The binder covered a patch of strands, loops and helix on a phosphoesterase from Deferribacterales, where nonpolar side chains lay among charged groups and exposed backbone. All structures and changes in binding described here were computed, and none was measured.

Target sequence: MNLLIISDTHTDSITKLPPAVIDAAKKADGIIHAGDVVSYKVISGLIDINPNVYAVKGNMDPASGENVLPLKRVLEAEGVRIGIAHGEGSPQGIENRLLYTFADDKVDIIIFGHTHVPFWGVIGEVHFLNPGSPTNKRTEPQHSYAILKLDDGKFDAEIVRF

Starting binder: MAGLEDKEEMIEIAKRIKELAKNGADEKEIVKVLKEIKDPGFRSQYYFRFVELFGEKTAKKAFKEFEKELKEAEKQ

In silico complex, binder last:
């Protein structure tokens, strides 16, 4: 099972996503958006490409109404437990705050965003995945997304920079 | 905790949602499709899609009715 992991897309149209991201979305078994969608037209566009989309609320996303995305999600696939939350506050200490967010959920992987900085690594015996941003790299030298590979309790991620 | 939905099942669900919109289906038919989606967080991200396809009045009514039915089912 291969999942496309994106975050912090900060765009108002699916057509503004890089072609490589669109191709990865078509091929993936599912898509995780770790927040800061900003425009739900991006979610609708992703649904038209691959309807197996899982999104969480970021800081720039609507806070009230019928279209409020969940603040966190816990998913299981291929025997792997996945926590998804955008993250908040300073980049400093964000992983420790996310550990508290999922303290009772026994997750193998925490997928987050917010910082726009790609990351794949272990903190507190949990793997952390930040895909970076495919459209808004800030101070990063490159844009990015991630592919999360799951197989029978085993997992690995690749950050794709472009 | 929810499992990931099956991609091919979600493709079929997405096709049915578009067909319901084309045929002018009411909120009761929409609620039937929402019940096929296992992940609760999955439904909230779809709300905007339902507004695009059915209009806000119908989408809001369907989601309100669905949440009511979920609460009733949780009592069992």
């Amino acid at each position: 099972m291969n999942l496309l992991i994106i975050s912090d897309t900060h765009t108002d149209s699916i057509t503004k996503l890089p072609p490589a991201v669109i191709d990865a979305a078509k091929k993936a078994d599912g898509i995780i958006h770790a927040g800061d969608v900003v425009s739900y037209k991006v979610i609708s566009g992703l649904i038209d490409i691959n309807p197996n989309v899982y999104a969480v609320k970021g800081n720039m996303d609507p806070a009230s109404g019928e279209n409020v995305l969940p603040l966190k999600r816990v998913l299981e696939a291929e025997g792997v437990r996945i926590g998804i939350a955008h993250g908040e506050g300073s980049p400093q200490g964000i992983e420790n705050r996310l550990l508290y967010t999922f303290a009772d959920d026994k997750v193998d992987i925490i997928i987050f965003g917010h910082t726009h900085v790609p990351f794949w690594g272990v903190i507190g015996e949990v793997h952390f995945l930040n895909p970076g941003s495919p459209t808004n790299k800030r101070t990063e030298p490159q844009h990015s997304y991630a592919i999360l590979k799951l197989d029978d309790g085993k997992f690995d991620a690749e950050i794709v920079r472009f | 905790m929810a499992g990931l939905e099956d991609k091919e099942e979600m493709i079929e669900i997405a096709k049915r949602i578009k067909e319901l919109a084309k045929n002018g289906a009411d909120e009761k038919e929409i609620v039937k499709v929402l019940k096929e989606i296992k992940d609760p967080g999955f439904r909230s991200q779809y709300y905007f899609r339902f507004v695009e396809l059915f209009g806000e009045k119908t989408a809001k009514k369907a989601f309100k009715e669905f949440e009511k039915e979920l609460k009733e089912a949780e009592k069992q």

The binder's N-terminal loop ran along the target strand around V74 and E76. Its first helix lay over target P51, and its third helix reached target Y40, I47 and Y54. Each trial made one edit to the parent, meaning the best design so far, and only an improvement was carried forward.

Trial 1 made the edit F42W in the third helix, where phenylalanine rested against target N52, V53 and Y54. Predicted affinity decreased. Tryptophan still touched target N52 and Y54 and hydrogen bonded to the V53 backbone, but binder E5 lost its backbone bonds to target N52 and Y54. The larger ring may have displaced the neighboring binder loop.

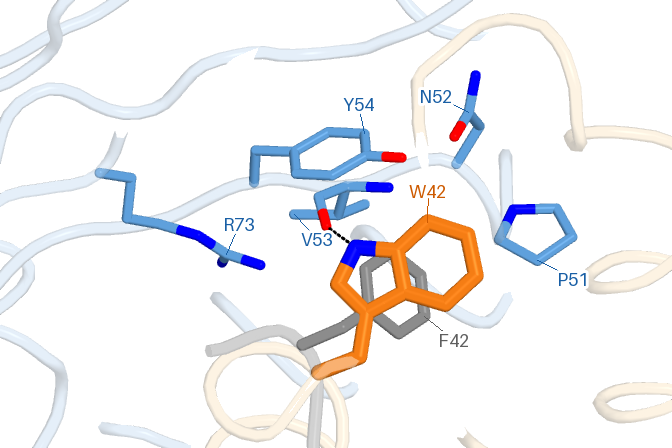
F42W beside target P51, N52, V53, Y54 and R73, with the old side chain gray, the new one orange and target residues blue. Here and below, any dashes link polar atoms that lie close in one sampled model; some don't hold up in repeat predictions, and the text doesn't count them.

In trial 2, A2N changed a loop residue that formed backbone-to-backbone hydrogen bonds with target V74 and E76. The edit was predicted to be harmless, though without benefit, and was not kept. Asparagine retained only the bond to E76, suggesting that the one to V74 was dispensable.

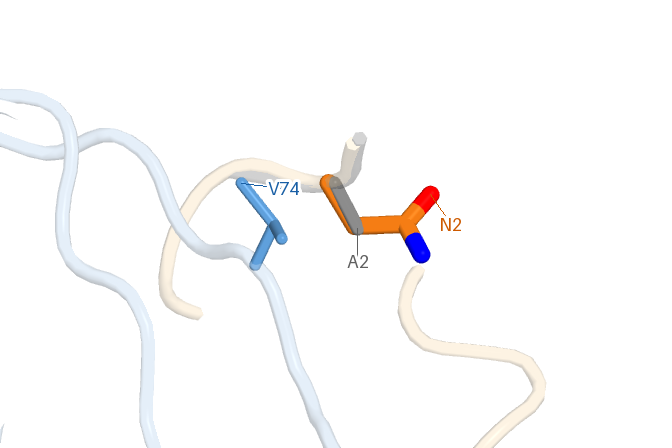
A2N near target V74.

Binder I11, in the first helix, lay against target P51 until trial 3 introduced I11R. The variant was inferior by the score. Arginine also reached the proline, but binder A14 no longer did. A long, charged side chain probably fitted this nonpolar ring less neatly than isoleucine.

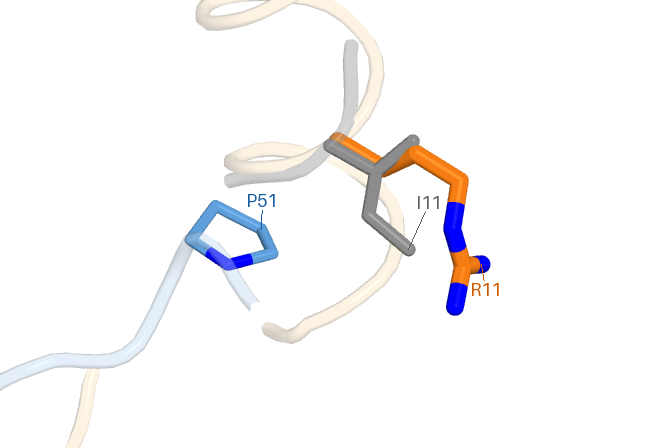
I11R next to target P51.

Trial 4 tested K7Y in the same helix. The lysine hydrogen bonded to the backbone of target K26 and A28 and leaned on D29. The predicted effect was strongly negative. The variant could not be placed reliably on the target, so its contacts were unknown. Plausibly, a bulky ring could not replace a slender chain delivering a positive charge to backbone oxygens.

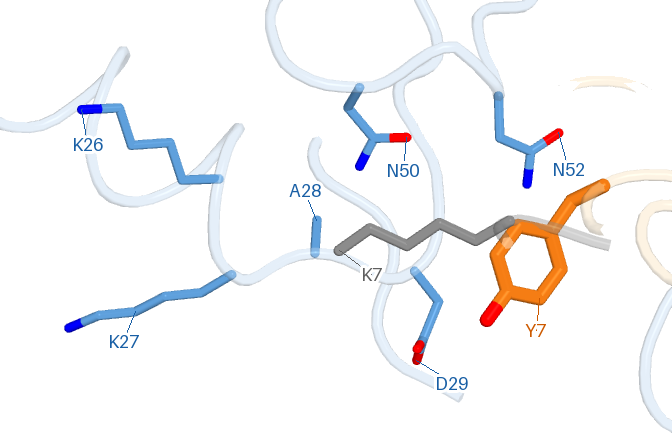
K7Y with target K26, K27, A28, D29, N50 and N52.

Y47M, in trial 5, replaced a third-helix tyrosine lying against target E66 and N67. It was predicted to be harmful. Methionine touched the same residues, so the contacts did not explain the loss.

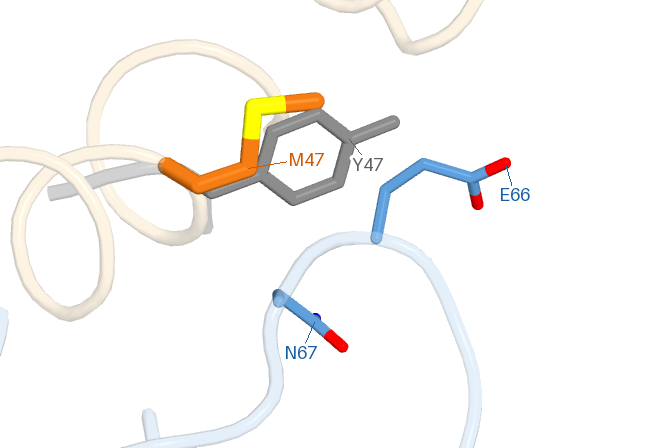
Y47M alongside target E66 and N67.

With F42E, trial 6 put an acid in place of the ring that met target N52, V53 and Y54. Predicted affinity fell. Glutamate only grazed target Y54 and R73, and binder K7 lost its bonds to the target backbone. Taken with F42W, this suggested a site suited to a nonpolar group about the size of phenylalanine.

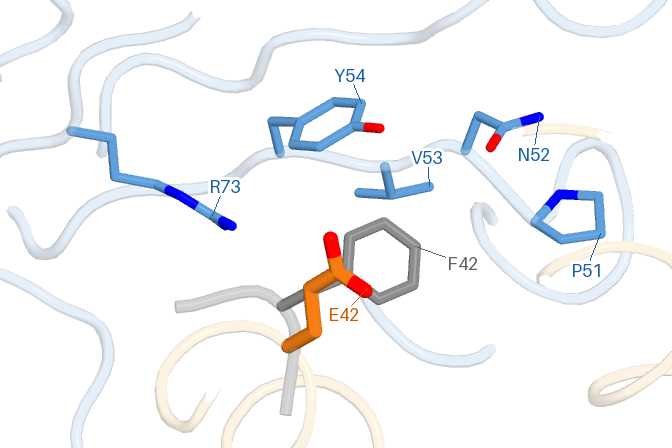
F42E among target P51, N52, V53, Y54 and R73.

Trial 7 made K60Q in the fourth helix, where lysine touched target E66. The result was inferior to the parent by the score. Glutamine made little contact with E66, and removing a positive charge near that acid may have cost some attraction.

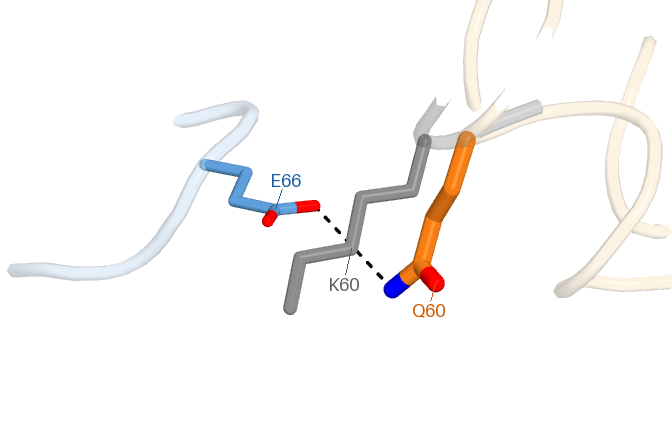
K60Q near target E66.

Binder M1 lay across target V74, L75, E76 and R81, and trial 8 changed it through M1L. Predicted affinity was essentially unchanged, so the starting design remained the parent. Leucine covered the same residues, apparently serving as an equivalent nonpolar group. Binder Y47 and K60 both lost touch with target E66, which cautioned against giving those contacts much weight.

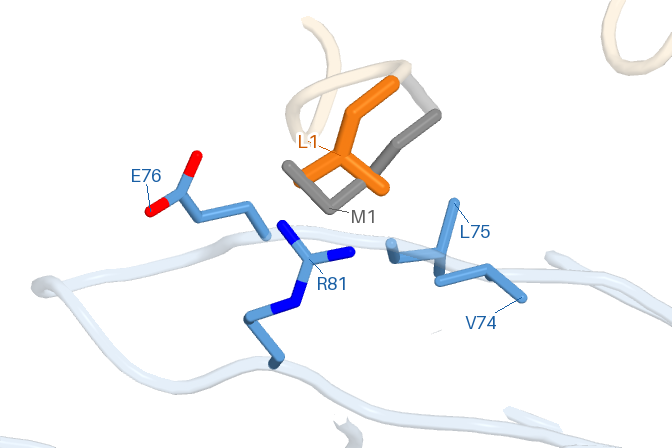
M1L against target V74, L75, E76 and R81.

In trial 9, I11A shortened the side chain that sat on target P51. The predicted effect was negative. Alanine scarcely reached the proline, and binder A14 again lost contact with it. Since both a longer and a shorter residue fared worse, isoleucine's branched, nonpolar shape probably helped seat the helix.

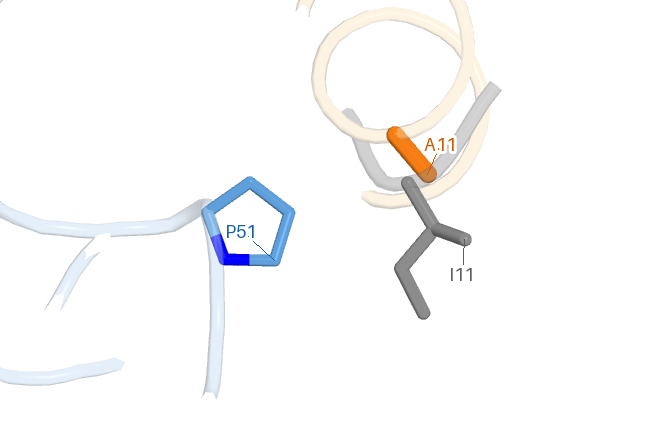
I11A beside target P51.

Trial 10, K7L, removed the amino group that bonded to the backbone of target K26 and A28. This edit was predicted to be harmful. Leucine settled against target D29, P51 and N52, but its side chain could not donate hydrogen bonds, and the new packing apparently did not compensate.

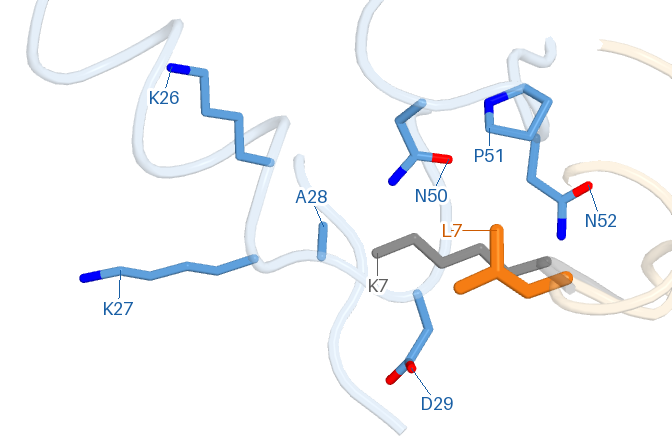
K7L with target K26 through D29 and N50 through N52.

Trial 11 introduced G41Q in the third helix, where glycine only brushed target P70 and R73. The predicted effect was neutral, and the edit was dropped. Glutamine bonded to target R73 through backbone, while its polar side chain seemed to add little.

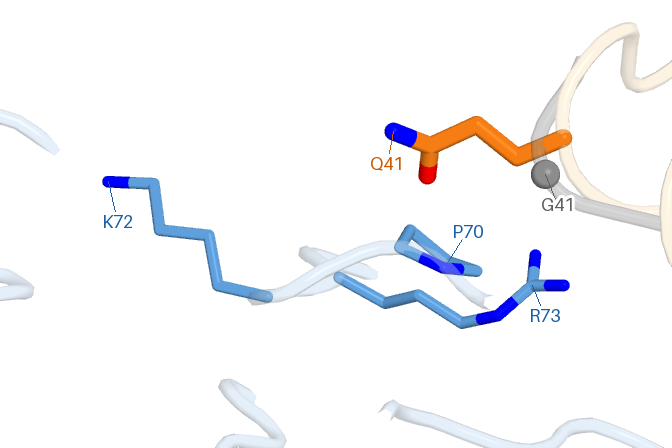
G41Q near target P70, K72 and R73.

K7R, in trial 12, exchanged one basic residue for another at the site formed by target K26, A28 and D29. Predicted affinity decreased. Arginine reproduced the lysine's contacts, and the only loss was the bond from binder A2 to target V74, which had seemed dispensable earlier. The contacts therefore left this result unexplained.

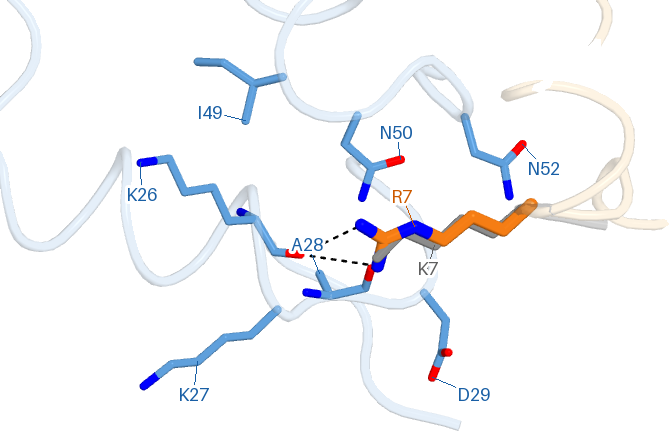
K7R with target K26 through D29, I49, N50 and N52.

Trial 13 reversed a charge in the third helix with R49E. The arginine had formed a salt bridge with target D48. By the score, the variant was far inferior. No dependable bound arrangement emerged, but a likely cause was repulsion between the new glutamate and the target aspartate.

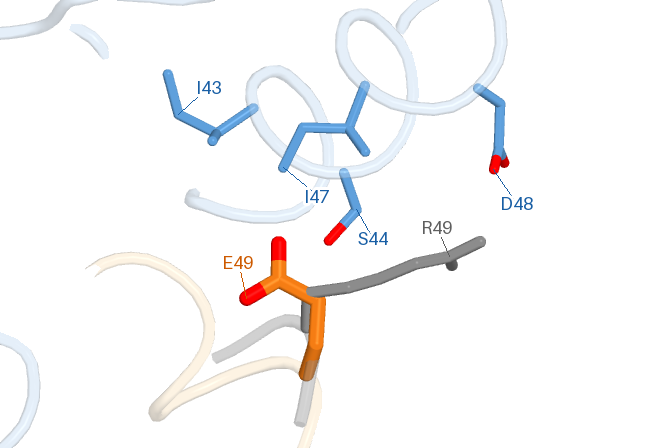
R49E laid onto the parent's pose, with target I43, S44, I47 and D48.

In trial 14, K7Q substituted a neutral amide for the lysine that engaged target K26, A28 and D29. The edit was predicted to be harmful. Glutamine touched target D29 and bonded to its backbone, leaving K26 and A28 behind. With aromatic, aliphatic, basic and amide replacements all disfavored, the site appeared to prefer lysine's particular combination of reach, charge and small tip.

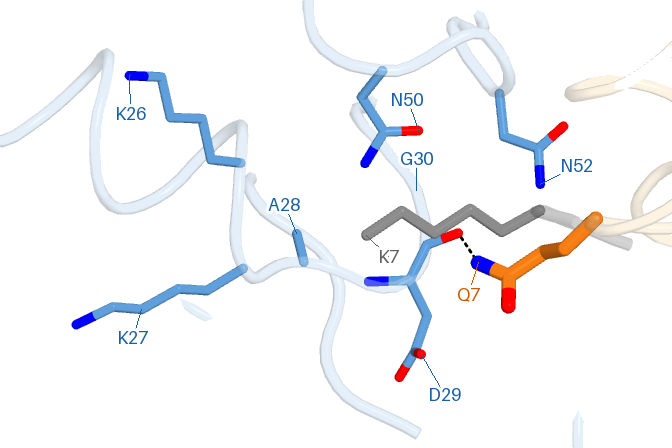
K7Q with target K26 through G30, N50 and N52.

Trial 15 placed E5P in the N-terminal loop, where the glutamate's backbone bonded to target N52 and Y54. Its predicted effect was negative. Proline kept the bond to N52 but merely rested against Y54. Proline lacks a backbone NH and restricts the chain's shape, and either feature could have cost that hydrogen bond.

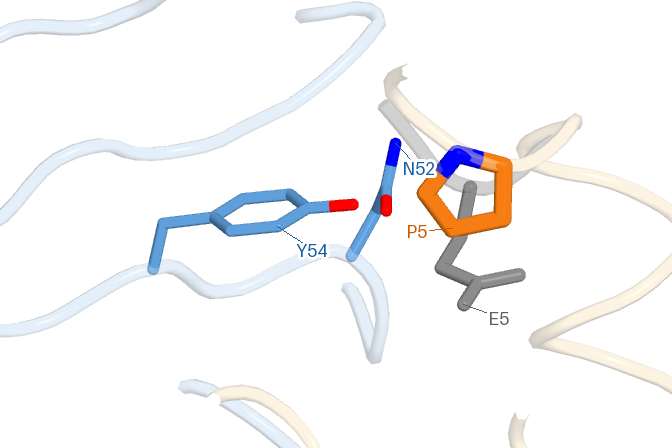
E5P beside target N52 and Y54.

R49Y, in trial 16, put an aromatic residue in place of the arginine paired with target D48. Predicted affinity increased, and this variant became the parent. Tyrosine lay against target S44, I47 and D48, with a hydrogen bond to D48 and a backbone hydrogen bond to S44. Elsewhere, binder S44 and Y47 gained contacts with target V68, while binder D39 lost its salt bridge to target R73. The ring probably helped by covering the target helix while still offering D48 a polar partner.

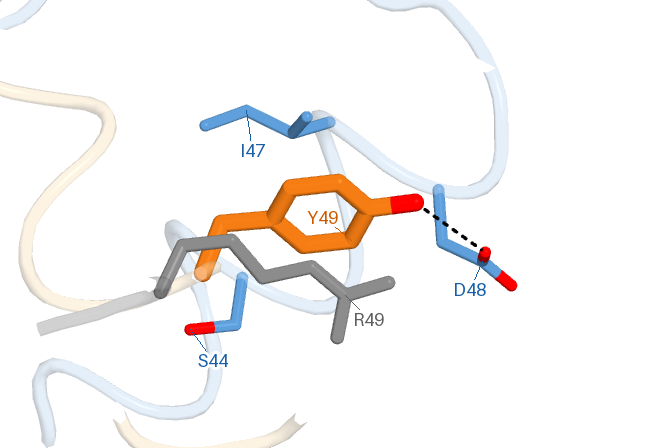
R49Y against target S44, I47 and D48.

Trial 17 added G41I to the parent carrying R49Y, in which the glycine's backbone bonded to target R73. The edit was predicted to be helpful and was kept. Isoleucine gave up that bond and nestled against target P70, while binder F48 traded target G65 for I43 and L69. A branched hydrocarbon likely suited the proline ring better than glutamine had, although G41Q was tested on a different parent.

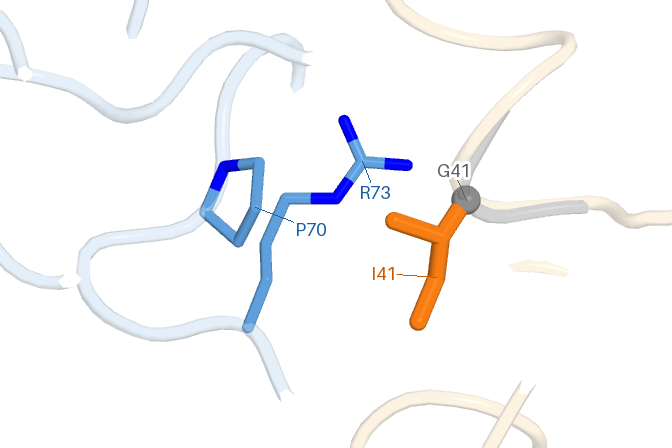
G41I next to target P70 and R73.

The best design overall carried R49Y and G41I, and it was far superior to the start by the score, with a confidently predicted interface.

Final binder: MAGLEDKEEMIEIAKRIKELAKNGADEKEIVKVLKEIKDPIFRSQYYFYFVELFGEKTAKKAFKEFEKELKEAEKQ

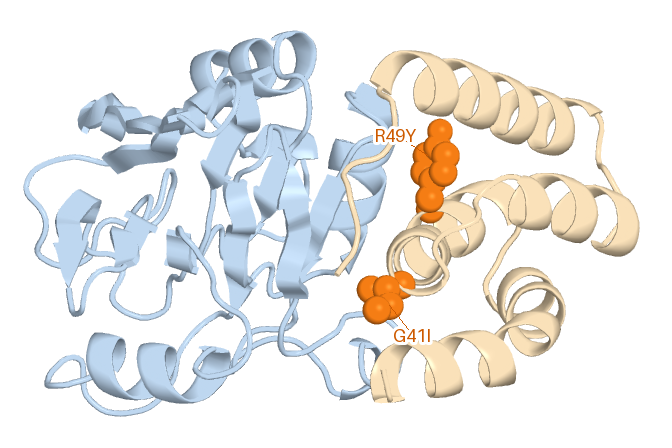
The whole final complex, with the target pale blue, the binder pale orange and the side chains that differ from the start as orange spheres.

The predictions favored a binder whose third helix presented well-fitted nonpolar and aromatic side chains: I41 on target P70, F42 on target N52 and Y54, and Y49 along target S44, I47 and D48. In the first helix they favored isoleucine at position 11 over target P51, and lysine at position 7 for the backbone of target K26 and A28. Binder Y47 and K60 were also preferred to their replacements, for less certain reasons. Binder L4, K18, Q45, Y46 and F48 contributed to the modelled interface but were never varied.

The N-terminal loop tolerated leucine at position 1 and asparagine at position 2, with its backbone still paired to target E76. By these predictions, the changes most worth avoiding were an acid at binder position 49, facing target D48, and a bulky ring at position 7. Smaller penalties came with the other replacements tried for that lysine, tryptophan or glutamate at 42, arginine or alanine at 11, and proline at 5.